A binder to this site on a putative acetyltransferase from Pseudomonadota had to reconcile two kinds of chemistry: hydrophobic side chains that favor burial, and neighboring arginines that need water or an opposite charge. The structures and binding effects described here were predicted by computation, and none was measured.

Target sequence: MTAPGIGHWVETNPSDFDDWDALLQLLGDCFAGMEGRIDPPSSLNHLTAADLARKSETGDLFLMRITGRPVACAFGLATPACYHVGKLAVAAPQRGQGMAREILDAAARAAGSHGLTCLEVQTRVELRENHRLFRRLGFSLVAGTSHAGHSRARSLTFRRAL

Starting minibinder: MTKEEKVKKLISRNLKNFGEYKVKRFEYISEPDYDKEDPDFVTVDVRVYTEDGEIFDEWFAAYLSDLDQ

In silico complex, binder last:
Amino acid sequence: MTAPGIGHWVETNPSDFDDWDALLQLLGDCFAGMEGRIDPPSSLNHLTAADLARKSETGDLFLMRITGRPVACAFGLATPACYHVGKLAVAAPQRGQGMAREILDAAARAAGSHGLTCLEVQTRVELRENHRLFRRLGFSLVAGTSHAGHSRARSLTFRRAL
Amino acid sequence: MTKEEKVKKLISRNLKNFGEYKVKRFEYISEPDYDKEDPDFVTVDVRVYTEDGEIFDEWFAAYLSDLDQ
């Protein structure tokens, strides 16, 4: 029996995890507060448990659990330029305890395994608390643009060199 | 530099290499928006006029401290 690490137990691609409905609920709960704050609305309204399972097969899943229940997660994907981290979520009761940093540290190790030298995240421009969080976690702003001639989601790309 | 000068620097940097276009001028669509909790973070909306007559509405973002170099 392996005791959990001291505040650093992130599971990468855990083979024993199959509760995609619980993970979907974590994401839904974490992103519910974005409604009315972003324009256009998030496409998360159409996300399914099957989509999450499929995403874990094409990339990496980072997961933290308490008593078997997901409390934090992210999905990683190697791209030609950078290791992208998406759907980063921490359950409200667990926020402020460094779980996002622990997940991103695990993602940094996975990025190195793919031969990549940076992490990348994207967030909507309206979600200013996310910008501040990523800056505290060592990310730098690299892009903020809109599509010319279109009403489109405005997103910022942040990167952290490894 | 003043905040206003830094915002103009941000815009100039982004318009120096604006796709395949040669930029003639720009104008502000609105006043620069500084984050209330971190006034170092700014976004700015501009209308860009190209030499060949194209018009684009763009926005740019930066941390002002990153513009001091």

Positions up to 69 refer to the binder, and higher numbers to the target. Initially, binder F41, W59 and Y63 covered a surface including target V125, L141 and L156, while D33, D35, E37, D45 and D66 paired with arginines.

Round 1 introduced F60T/S65D, and the modelled interface improved, making this the current lead. In helix 2, D65 formed a salt bridge with R135 where serine had lacked a steady partner; T60, like phenylalanine, only grazed G144. The binder also shifted, bringing N14 against L141 and V142 and F18 against A143, while losing contacts including the E37–R132 bridge.

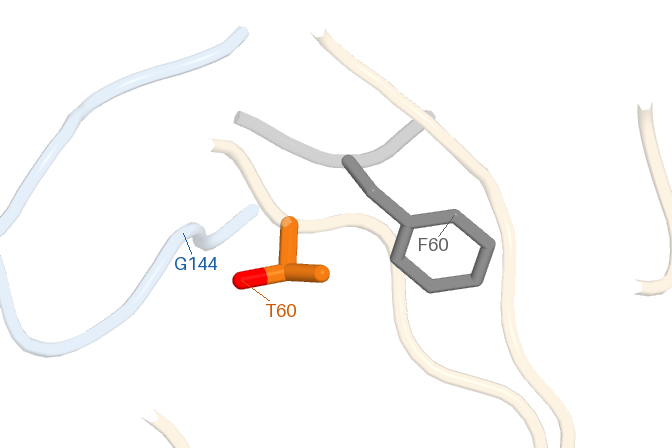
F60T is shown beside target G144, with the old side chain gray, the new one orange and the target blue. Only one of the repeated predictions is pictured each time, with dashes for its possible hydrogen bonds; the description keeps to bonds found in a majority of the models.

With N14I/A61F in round 2, the modelled interface deteriorated sharply. N14 in helix 1 had rested on L141 and V142, and A61 in strand 3 had skimmed L141 and L156. The variant could not be placed reliably, perhaps because it lost the amide or gained too much bulk.

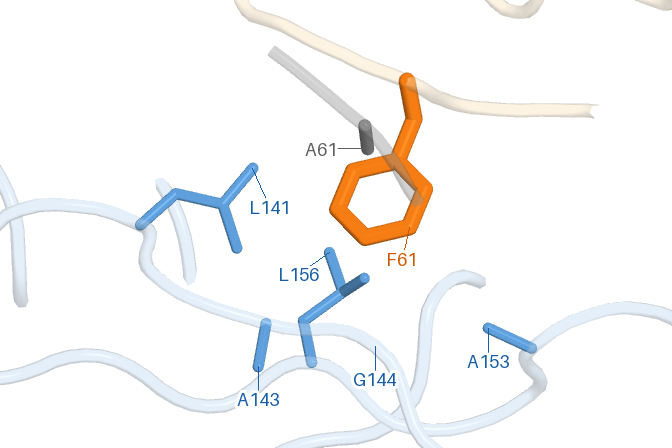
A61F is shown with target L141, A143, G144 and L156.

Round 3 brought F56H/D66E, which greatly improved the modelled interface and was carried forward. E66 kept aspartate's bridge to R135, packed against R135 and S140, and hydrogen-bonded to the L141 backbone, while Y63 gained contact with F158. Glutamate's extra methylene plausibly supplied the reach. Neither residue at 56 engaged the target steadily, although the swaps were not tested separately.

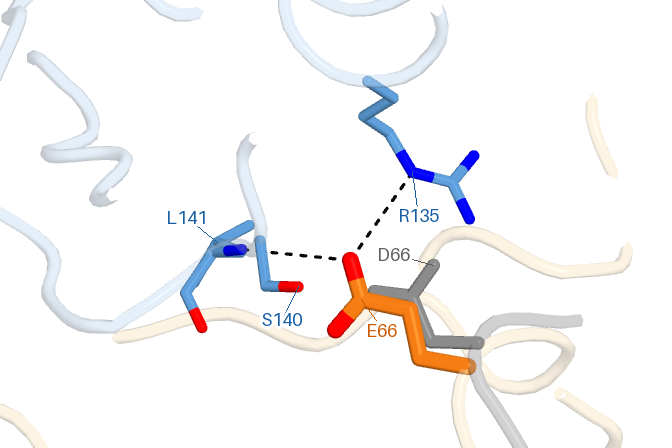
D66E is shown with target R135, S140 and L141.

T60S/A61P followed in round 4, and the modelled interface deteriorated markedly. Proline touched more of the target than alanine had, but S60 lost threonine's glancing contacts, and F18, F41 and Y63 each lost a packing partner. Proline lacks a backbone NH and may have distorted strand 3.

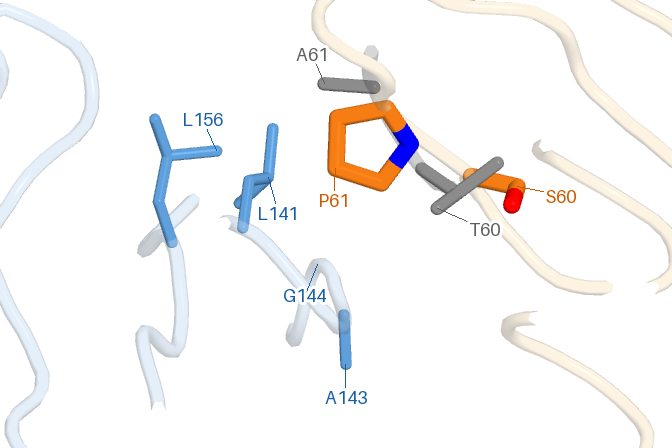
T60S/A61P appears beside target L141, A143, G144 and L156.

In round 5, F18M/E66M left the modelled interface much worse. M18 retained contact with A143 but lost R159. M66 still lay against R135 and S140, without the salt bridge or the hydrogen bond to L141, suggesting that length alone could not replace a carboxylate.

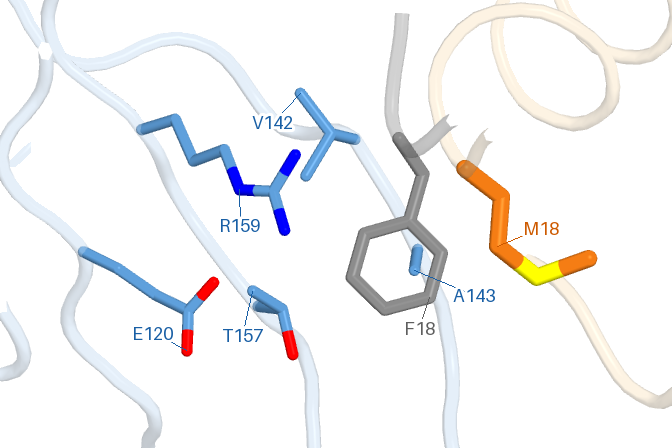
F18M is shown with target V142, A143 and R159.

Round 6 tested D35I/D65E, and the modelled interface deteriorated substantially. Isoleucine removed a loop salt bridge to R128, whereas E65 preserved the bridge to R135 and added packing. The lost charge pair seemed the likelier cause.

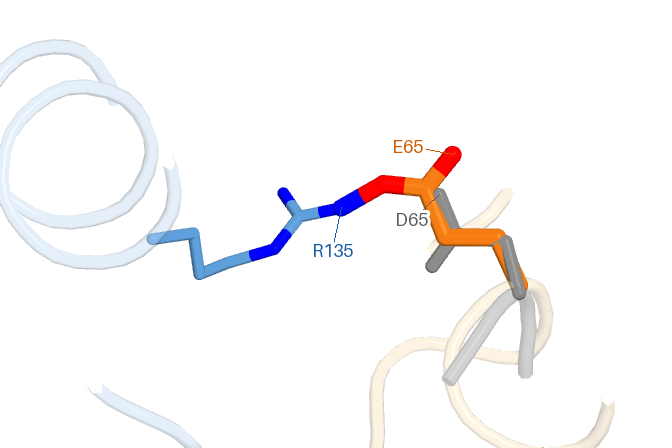
D65E appears beside target R135.

After E58K/E66D/Q69L in round 7, the modelled interface deteriorated steeply. The shorter D66 still paired with R135 but gave up its packing and its bond to the L141 backbone, again suggesting that reach mattered. K58 gained a marginal contact with G144, and L69 lost glutamine's faint contact with R135.

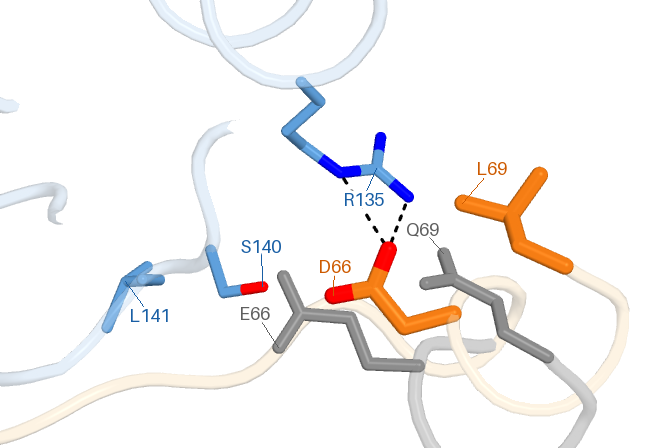
E66D/Q69L is shown with target R135, S140 and L141.

Round 8 combined N14M/A61W/Y63T and produced a far poorer modelled interface, with no dependable binding geometry. Y63 had hydrogen-bonded to H131 and nestled against H131, R135, L141 and F158, a span threonine could hardly cover. Replacing N14 or crowding position 61 could also have contributed.

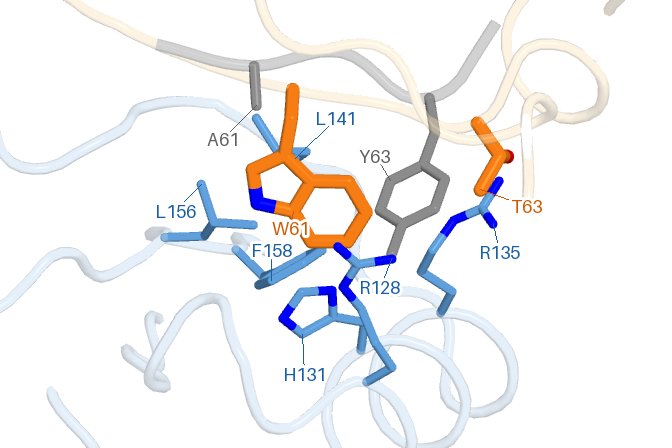
A61W/Y63T is laid onto the earlier design's pose, near target H131, R135, L141 and F158.

The swaps in round 9 were N14F/W59F, and the modelled interface deteriorated considerably. Helix 1 lost contacts at two positions: F14 did not keep asparagine's hold on L141 and V142, and F18 no longer rested on A143 and R159. F59 retained tryptophan's packing partners except G144, so the helix swap was the stronger suspect.

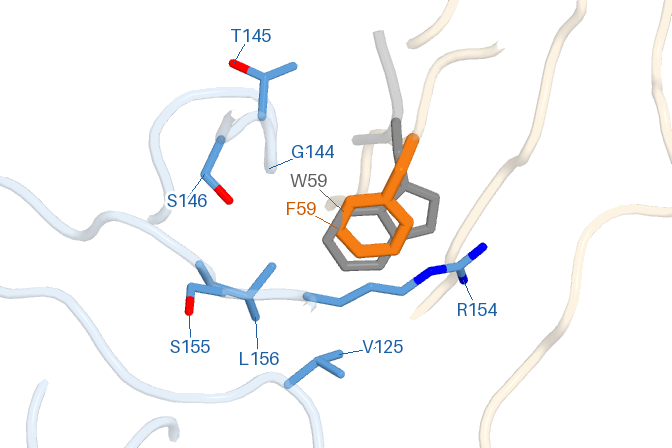
W59F is shown with target V125, G144, R154 and L156.

N14D/D65N, in round 10, caused a large deterioration of the modelled interface, leaving the binder's placement uncertain. Both swaps preserved size but altered charge. One put a carboxylate where asparagine had met hydrophobic L141 and V142, and the other neutralized a partner of R135; either could have been costly.

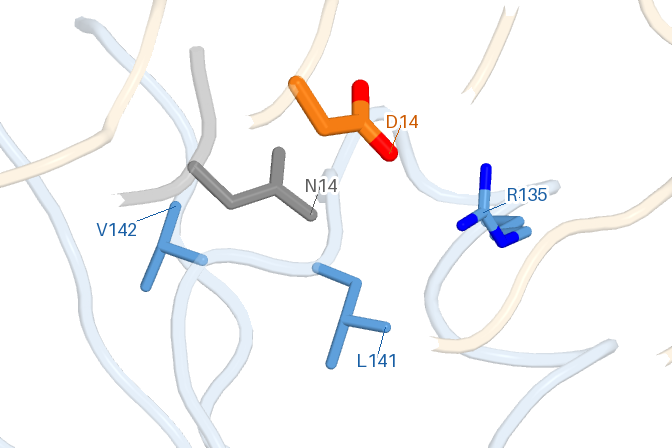
N14D appears with target R135, L141 and V142.

Round 11 paired A62E/E66D, and the modelled interface deteriorated severely. No trustworthy arrangement emerged. Possible causes were the new charge at 62, where alanine had brushed L141, and the shortening of the acid that had reached that residue's backbone.

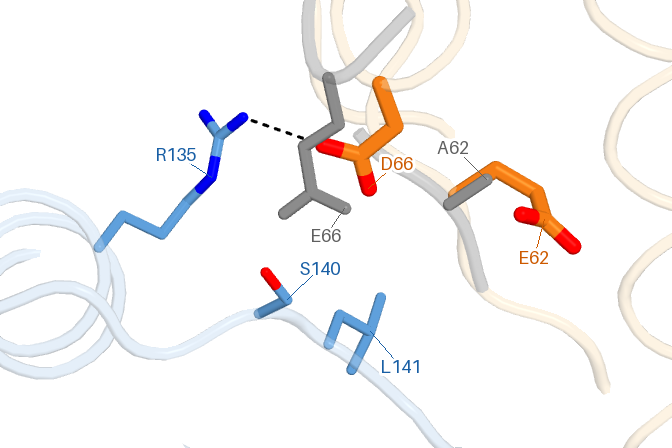
A62E/E66D is shown with target R135, S140 and L141.

With F18Y/D45E/A62V in round 12, the modelled interface improved, and the variant became the current lead. Y18 lay against V142 and R159, giving up phenylalanine's A143 contact and backbone hydrogen bond to R159. In strand 2, E45 restored a bridge to R154 that D45 had by then lost, while V62 remained peripheral. N14 gained a hydrogen bond to the L141 backbone, and the W59 backbone bonded to that of T145. No single swap could be credited.

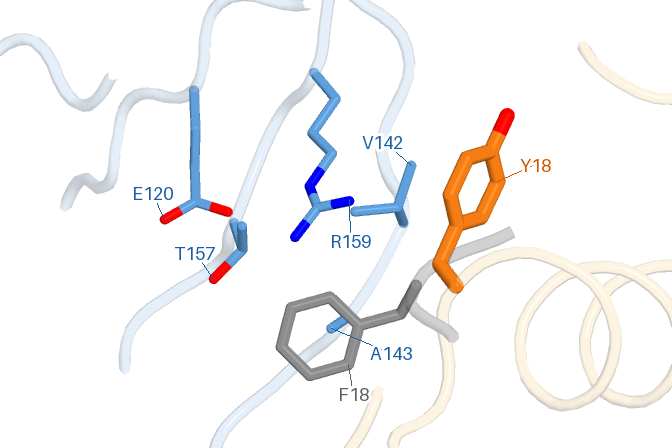
F18Y is shown with target V142, A143 and R159.

Round 13 introduced D38E/W59Q, and the modelled interface deteriorated greatly. Tryptophan had covered V125, G144, R154 and L156; glutamine turned instead to S151, R152 and A153, and the E45–R154 bridge disappeared. New bridges from E38 to R128 and R132 apparently could not compensate for the uncovered hydrophobic patch.

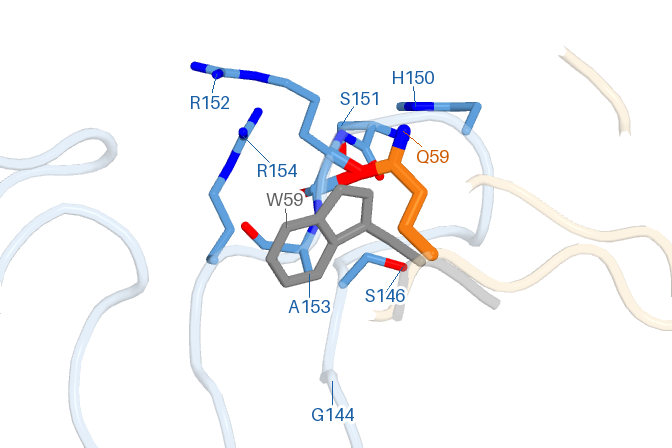
W59Q appears with target S151, R152, A153 and R154.

Under F41A/E58D/T60D in round 14, the modelled interface fared far worse, and no reliable complex was predicted. F41 had reached from strand 2 to V125, R128, H131 and L156, whereas E58 and T60 had made only light contact. Removing the ring was a plausible cause, though the two aspartates might also have unsettled strand 3.

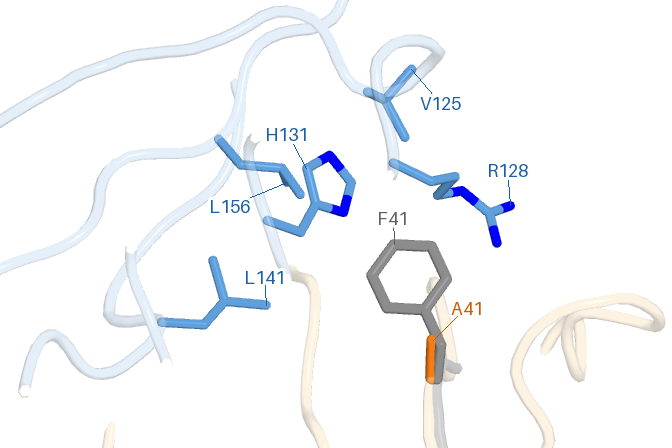
F41A is laid onto the earlier design's pose, beside target V125, R128, H131 and L156.

In round 15, D38E/W59F/T60N left the modelled interface essentially unchanged, and the current lead stood. F59 kept V125, R154, L156 and the T145 backbone bond. E38 bridged to R128 and R132, N60 bonded to the G144 backbone, and H147 gained hydrogen bonds, all without net benefit. Since round 13 shared D38E, the contrast suggested that an aromatic ring at 59 mattered, although T60N also differed.

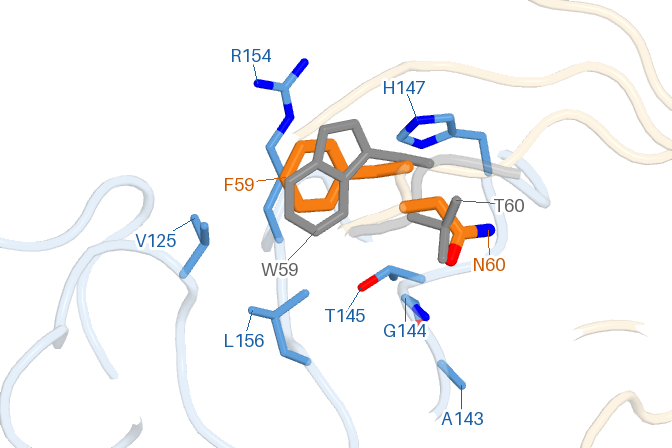
W59F/T60N is shown with target V125, G144, T145, H147 and L156.

Round 16 tested R13Y/K22D/Y34F, and the modelled interface held about level, so the swaps were not kept. None of these positions engaged the target steadily before or after, although E66 lost its packing against R135.

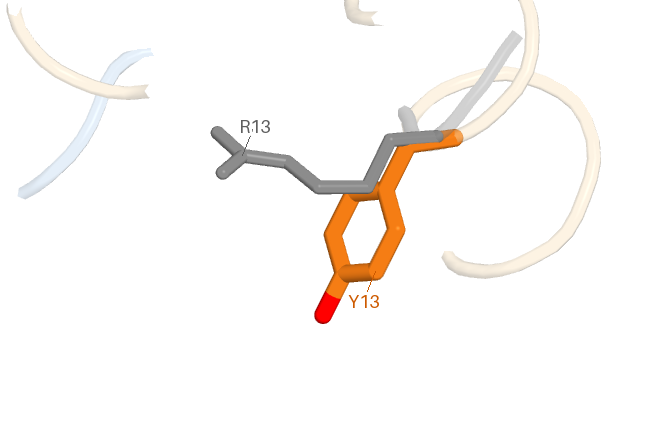
R13Y is shown with no target residue close enough to draw.

The best design was therefore that of round 12, carrying F18Y/D45E/F56H/T60 changes in their original numbering as F18Y, D45E, F56H and F60T, together with A62V, S65D and D66E. Its interface was confidently predicted and much improved over the start.

Final sequence: MTKEEKVKKLISRNLKNYGEYKVKRFEYISEPDYDKEDPDFVTVEVRVYTEDGEIHDEWTAVYLDELDQ

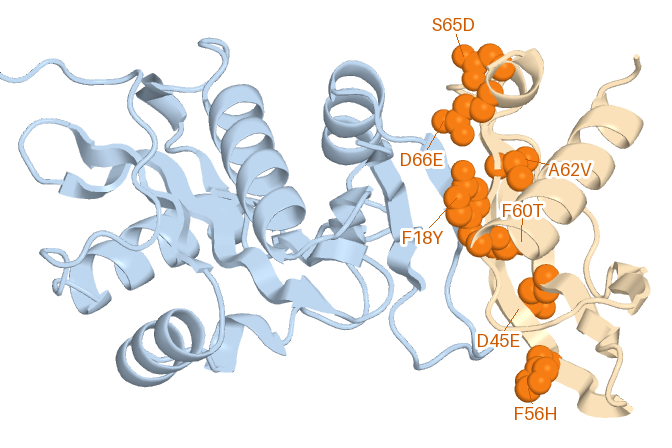
The final complex is shown with the target pale blue, the binder pale orange and side chains differing from the start as orange spheres.

Overall, the predictions favored an aromatic center bordered by acids. Binder F41 and a ring at 59, tryptophan or apparently phenylalanine, covered target V125 and L156, while Y63 met H131, L141 and F158. In helix 1, the preferred residues were a small neutral amide at 14, beside L141 and V142, and an aromatic at 18, against R159. Carboxylates at 35, 45 and 65 paired with R128, R154 and R135 respectively, and glutamate at 66 reached both R135 and the L141 backbone.

Because swaps always came in groups, these preferences remained inferences. The predictions disfavored variants that removed the central rings, replaced N14, put bulk or proline at 61, shortened E66 or neutralized the acids facing R128 and R135. Extra peripheral salt bridges did not make up for lost aromatic packing.